Scientist: The target is nucleoside 2-deoxyribosyltransferase from Flavobacteriaceae: MILKGFKEKSNKKYINKCTKSRVLVSNNAVIKTIGVLVDSQQFSDLEWINQLAKSLKVNANNLKILSLFNNKKEGIALFGNTFSEKDLGWKGHLKSQTAKDFIAINFDLLINLYETDALALQLVTAATNAQFKVGIYNARQDINDLIIETKLVDKSIFKTELIKYLNILNKISNE

The starting binder is a nanobody, numbered sequentially: EVQLVESGGGLVQAGGSLRLSCVASGITIRYRLLAWYRQPPGNERDWVATILRRLLQYADSVKGRFTVSRDNAKNTLYLQMNSLEPEDTATYYCWDAKLEIWGQGTLVTVSS

Backbone model:
Amino acid sequence: MILKGFKEKSNKKYINKCTKSRVLVSNNAVIKTIGVLVDSQQFSDLEWINQLAKSLKVNANNLKILSLFNNKKEGIALFGNTFSEKDLGWKGHLKSQTAKDFIAINFDLLINLYETDALALQLVTAATNAQFKVGIYNARQDINDLIIETKLVDKSIFKTELIKYLNILNKISNE
Amino acid sequence: EVQLVESGGGLVQAGGSLRLSCVASGITIRYRLLAWYRQPPGNERDWVATILRRLLQYADSVKGRFTVSRDNAKNTLYLQMNSLEPEDTATYYCWDAKLEIWGQGTLVTVSS
């Protein structure tokens, strides 16, 4: 118990470091690559994610999904790339190669489709090398660039609002 | 009640500089997508600049001359306008994307 508390504190400190180290950028780059971070206990609609990427004019090969999946013994992963709370080490270290590979991708857009306060999801959000990060209801403001205050049950509203904001920012291709 | 209030407009000679302010009340601007627009006399509103946290965007016509910024402690959005030209003459508005609300505008006149 007490070691778990220190481990969590070390990871929260790492998240704050990631947030403070991000630099201000000026670009009009159109989104070509998308990362999506989900909690498999709260969201399982892969086809919806595929349709969202299509609506944003992003090729399926440029969409990557990472799912938090803590109960590997009792369920089947609905998403191909998973990690768990157990993969969280100290000071921001991740034991999962799948999560490390995801974080290293230079996404144009990271979509954080989770409402939970799960430290593992917050750490991956903060550490992922993405140019623009979007969160939903209950999202932590300092690790996202834009928060669309919609719950997962209202995902159609989230999609509409996301498209609105990305259009305002000239980030959707007109092709 | 949410309000956006622009100030700092006025008459300036071509080549001069001016700083516009937009003070927000009822919202915290730190995490908001905010923009400056301008409406030249007898014309439509044109986009000028956008700020969202770390993202800054500018219309081609003002890039290199105008700088958008904010002061989170004062809850104020700024537009620093340098090397002003008569074509920059317009009423300048700030705008909040979430609520889709406008300020009242501030007039900038650039004389030859």

Colleague: None of these binders has been made or tested; structures and outcomes alike are predictions.

Scientist: Do the binder edits Y31M, L33V and T50S make it stick better?

Colleague: No, predicted binding is worse. M31 adds target D145 and I147, V33 keeps its neighbours, and S50 hydrogen-bonds to the target's I168 backbone. Binder R53 trades its bond to target Q141 for a salt bridge with D145. These contacts don't readily explain the decline.

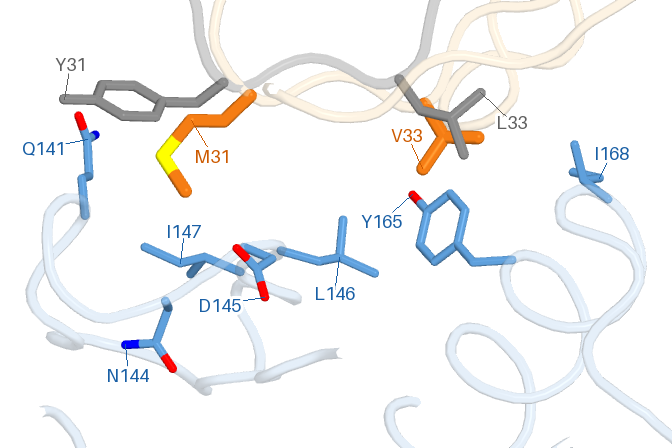
L33V and Y31M near target Q141, D145 and Y165, with old side chains gray, new ones orange and target residues blue. In every panel, a dashed line is a polar contact in that particular model; some don't hold up in repeat predictions, and the text doesn't count them.

Scientist: Is Q57H bad news for the starting design?

Colleague: Yes, binding is expected to weaken. Histidine keeps the hydrogen bond to target N28 but loses those to the N27 and L169 backbones. Its rigid ring may not reach what glutamine does.

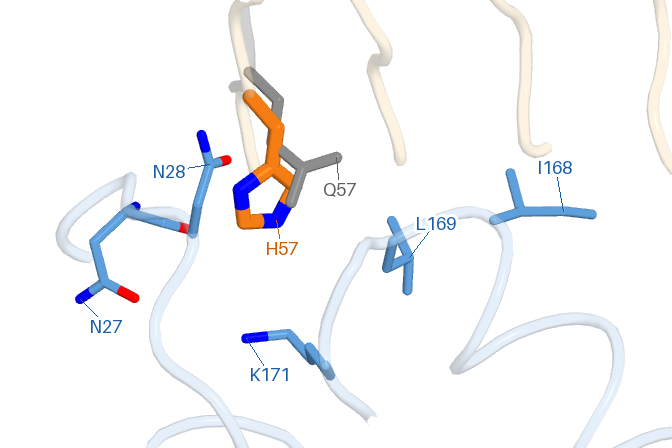
Q57H near target N27, N28 and L169.

Scientist: Should I worry that L33V, L52M and R53K might wreck binding?

Colleague: Yes, it is predicted to worsen. M52 and K53 gain partners, but the shorter V33 loses target I168 and L169, keeping only Y165. Uncovering that hydrophobic helix face may cost something, though no edit is isolated.

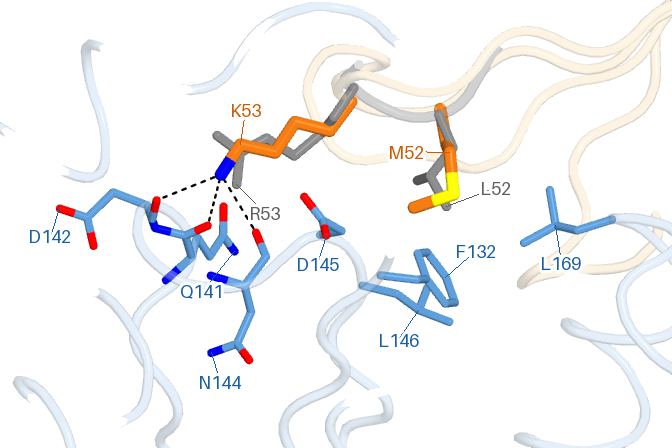
R53K and L52M near target F132, D142 and D145.

Scientist: Do Y31I, Q57R and Y58S tighten binding?

Colleague: No, modelled binding falls, so the starting design stays. I31 still touches target Q141, and position 58 has no lasting contact either way. R57 exchanges a backbone hydrogen bond at target N27 for one at I168, while binder L55 moves from target L169 to L24. The culprit is unclear.

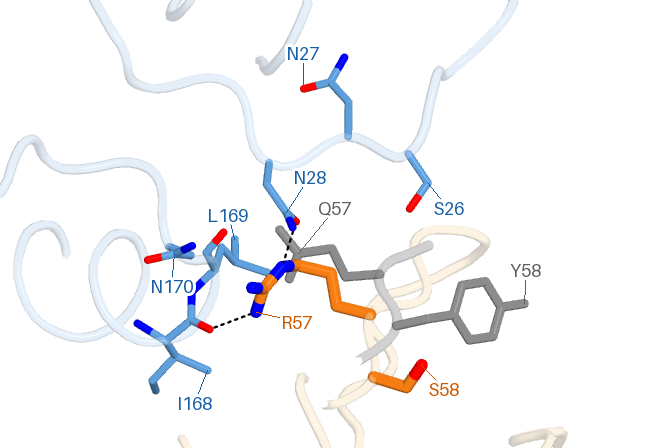
Q57R and Y58S near target N27, N28 and I168.

Scientist: Are T50Y, R53Y and L55W bad news?

Colleague: No, they are predicted to help, and this becomes the best design so far. Where T50 grazes target L169, Y50 rests against I168 and L169 and hydrogen-bonds to the I168 backbone. W55 keeps target F132 and L169, adding S26, D145, K171 and a bond to the Q131 backbone. Y53 lies against target Q141 without arginine's hydrogen bonds. The aromatic rings plausibly bury more hydrophobic surface together.

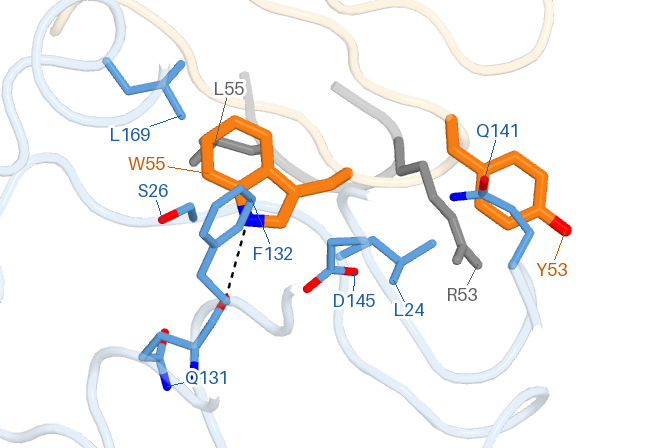
L55W and R53Y near target F132, Q141 and L169.

Scientist: Should I worry about Y50S on that new design?

Colleague: Yes, binding is predicted to worsen. Serine loses tyrosine's hold on target I168 and L169, and binder W55 loses target Q131 and L169. This single edit suggests that tyrosine's reach matters.

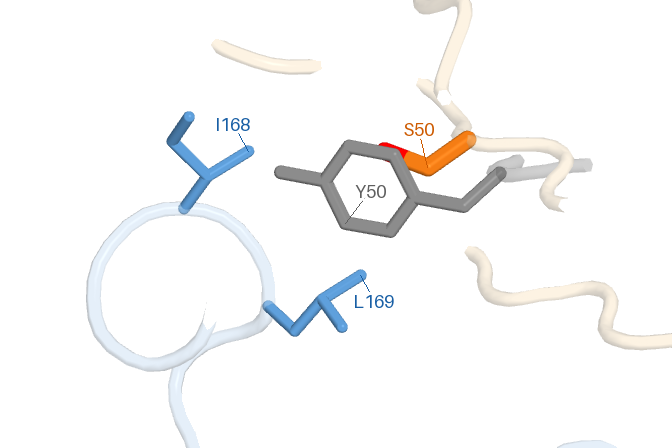
Y50S near target I168 and L169.

Scientist: Does T28N make the binder stick better?

Colleague: Yes, predicted binding improves, and the edit is kept. Neither residue at this CDR1 position touches the target consistently, so contacts don't explain the gain.

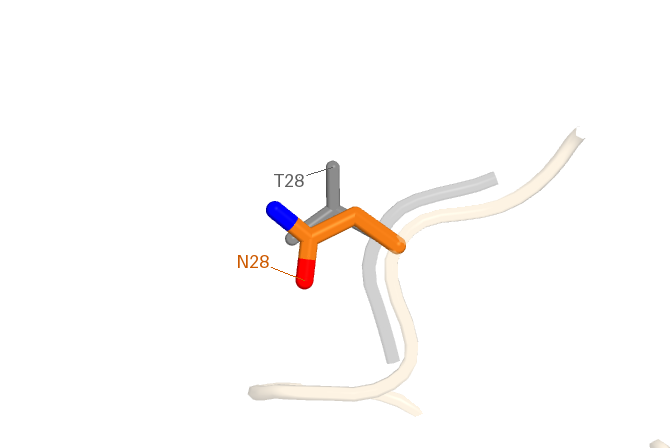
T28N, with no target residue close enough to draw.

Scientist: Is Q57H bad news in this setting?

Colleague: Yes, computed binding is far worse. Glutamine hydrogen-bonds to target N28 and K171; histidine leans on N27 and N28 but bonds only to N28. Binder W55 also loses its bond to target Q131. Again, glutamine seems better at linking several polar partners.

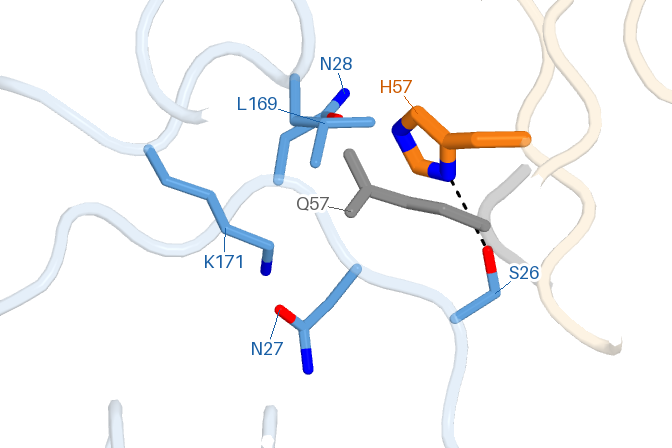
Q57H near target N27, N28 and K171.

Scientist: Might L52V and L56I wreck binding?

Colleague: No, predicted binding stays about the same, and they aren't kept. V52 retains target F132, D145 and L146. I56 loses target V25 but keeps the backbone-to-backbone bonds with L24 and S26, which depend little on the side chain.

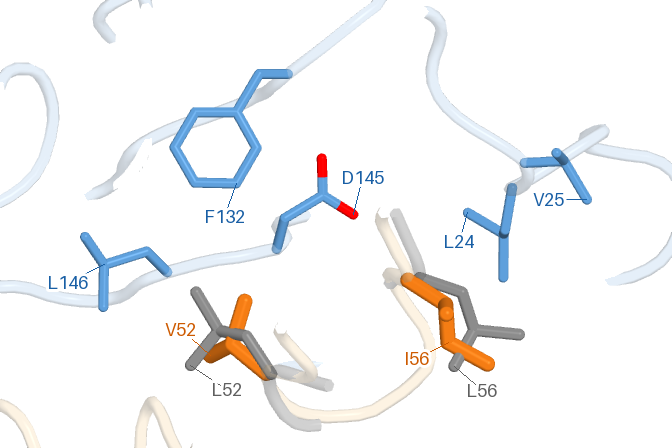
L52V and L56I near target V25, F132 and L146.

Scientist: Do R54P and A97Y strengthen binding?

Colleague: Yes, modelled binding improves, making this the best design so far. P54 gives up arginine's bond to target T19, keeps L24 and adds V25 and F132, while its backbone bonds to S26. Where A97 only brushes target I168, Y97 lies against Y165 and I168 and hydrogen-bonds to E161. Both rings plausibly suit these nonpolar patches. The binder also repositions, and its Y50 keeps only its packing against target I168.

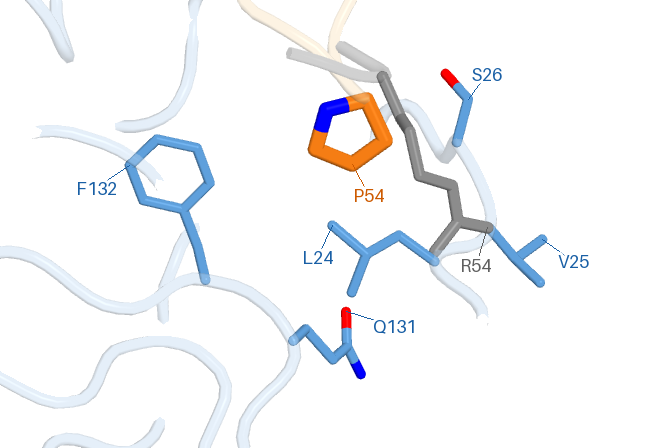
R54P near target L24, V25, S26 and F132, with the old binder overlaid on the new pose.

Scientist: Are Y31A and Y53E bad news?

Colleague: Yes, expected binding drops. Y31 rests on target Q141 and D145, and Y53 on target L24, whereas their replacements hardly reach the surface. E53 also brings negative charge near target D145, which may add to the cost.

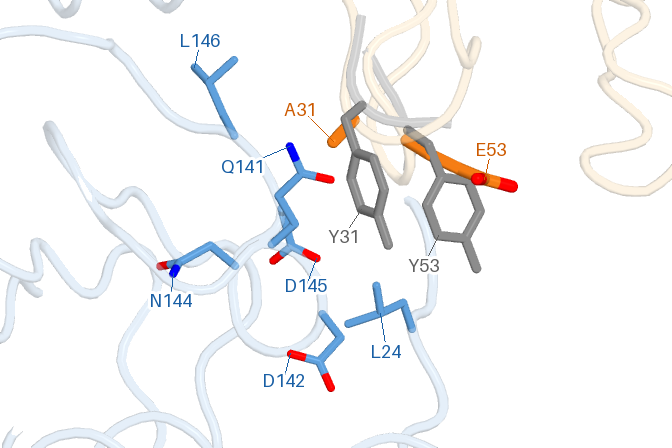
Y31A and Y53E near target L24, Q141 and D145.

Scientist: Should Y50N and P54S worry me?

Colleague: Yes, binding is predicted to be far worse. N50 loses target I168. S54 merely grazes target L24, losing V25, F132 and the S26 bond, and the binder shifts. Small polar groups probably cover these patches poorly.

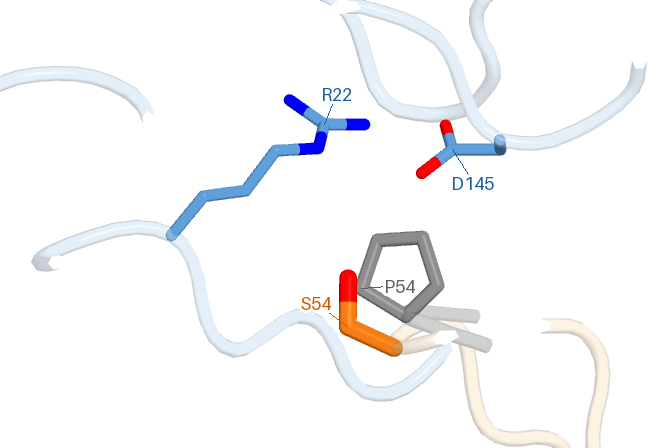
P54S near target R22 and D145, with the old binder overlaid on the new pose.

Scientist: Do Y53L and W55L give a better grip?

Colleague: No, predicted binding falls sharply. L53 loses target L24, and L55 keeps target F132, L169 and K171 but misses I31 and L166. Binder P54 and Q57 each lose a hydrogen bond too. Hydrophobicity without the aromatic bulk appears insufficient for this pair.

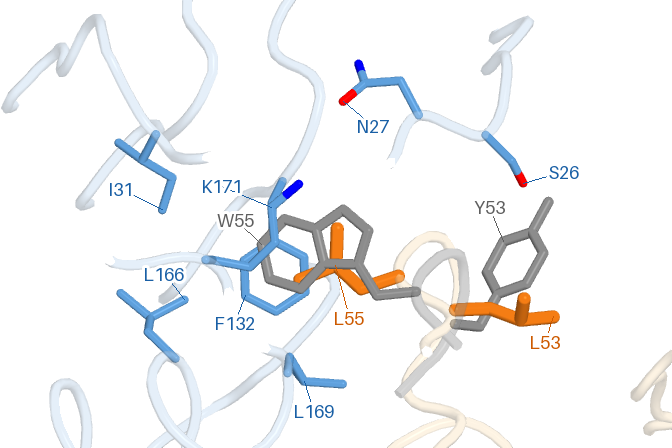
W55L and Y53L near target I31, F132 and L166.

Scientist: Are L52F and Y97E bad news?

Colleague: Yes, computed binding weakens. F52 adds target D145 and Y165. E97 forms a salt bridge with target K164 and a hydrogen bond to Y165, but loses E161 and I168. Binder P54 also loses target V25 and F132, so lost packing may outweigh the new charge pair.

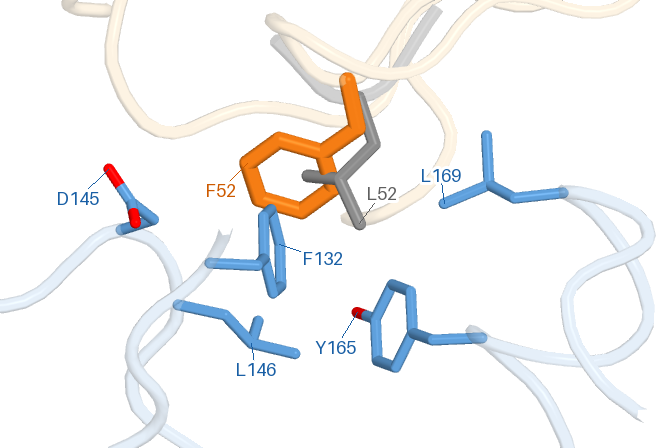
L52F near target F132, L146 and Y165.

Scientist: Could Y50T, W55M and Y97A wreck binding?

Colleague: Yes, it is expected to be far worse. T50 loses target I168, M55 retains only target F132, and A97 loses target E161 and I168, though its backbone bonds to K164. The binder shifts, perhaps because three aromatic supports go at once.

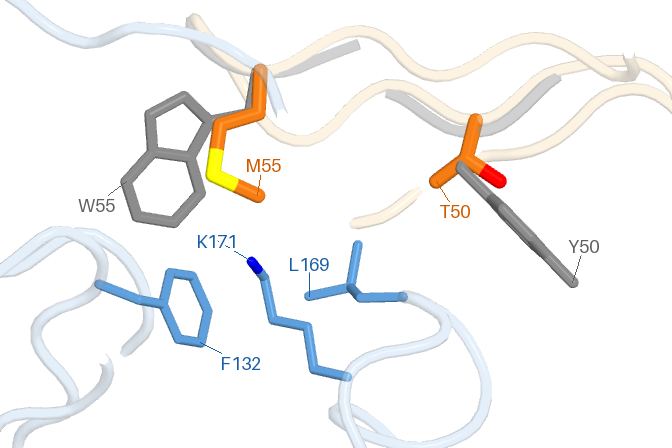
W55M and Y50T near target F132, L169 and K171, with the old binder overlaid on the new pose.

Scientist: Which design is best overall?

Colleague: The one carrying T28N, T50Y, R53Y, R54P, L55W and A97Y. Its interface is modelled with confidence, and it is predicted to bind far better than the start: EVQLVESGGGLVQAGGSLRLSCVASGINIRYRLLAWYRQPPGNERDWVAYILYPWLQYADSVKGRFTVSRDNAKNTLYLQMNSLEPEDTATYYCWDYKLEIWGQGTLVTVSS

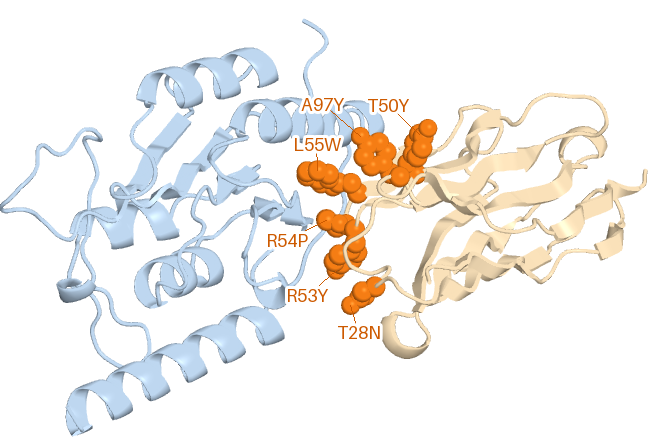
The final complex, with the target pale blue, the binder pale orange and side chains that differ from the start as orange spheres.

Scientist: What does this target want from a binder?

Colleague: The predictions favor broad coverage of its hydrophobic surface: L24 and V25 in a loop, F132 and L146 in strands, and helical Y165, L166, I168 and L169. The binder's CDR2 supplies Y50, L52, Y53, P54 and W55, helped by L33 in CDR1 and Y97 in CDR3, while Y31 covers target Q141 and D145. Among these, only Y50 is supported by a single edit; the rest are judged in combinations. The predictions also favor glutamine at binder position 57, bonding to target N170 and the L169 backbone, and asparagine at binder position 28, for no evident reason.

They disfavor histidine at binder position 57 and designs that swap the interface rings for smaller or charged side chains. Valine at 52 with isoleucine at 56 seems tolerated. Extra contacts or a new salt bridge don't guarantee better predicted binding, so the safer course is to preserve the hydrophobic packing and glutamine's hydrogen bonds.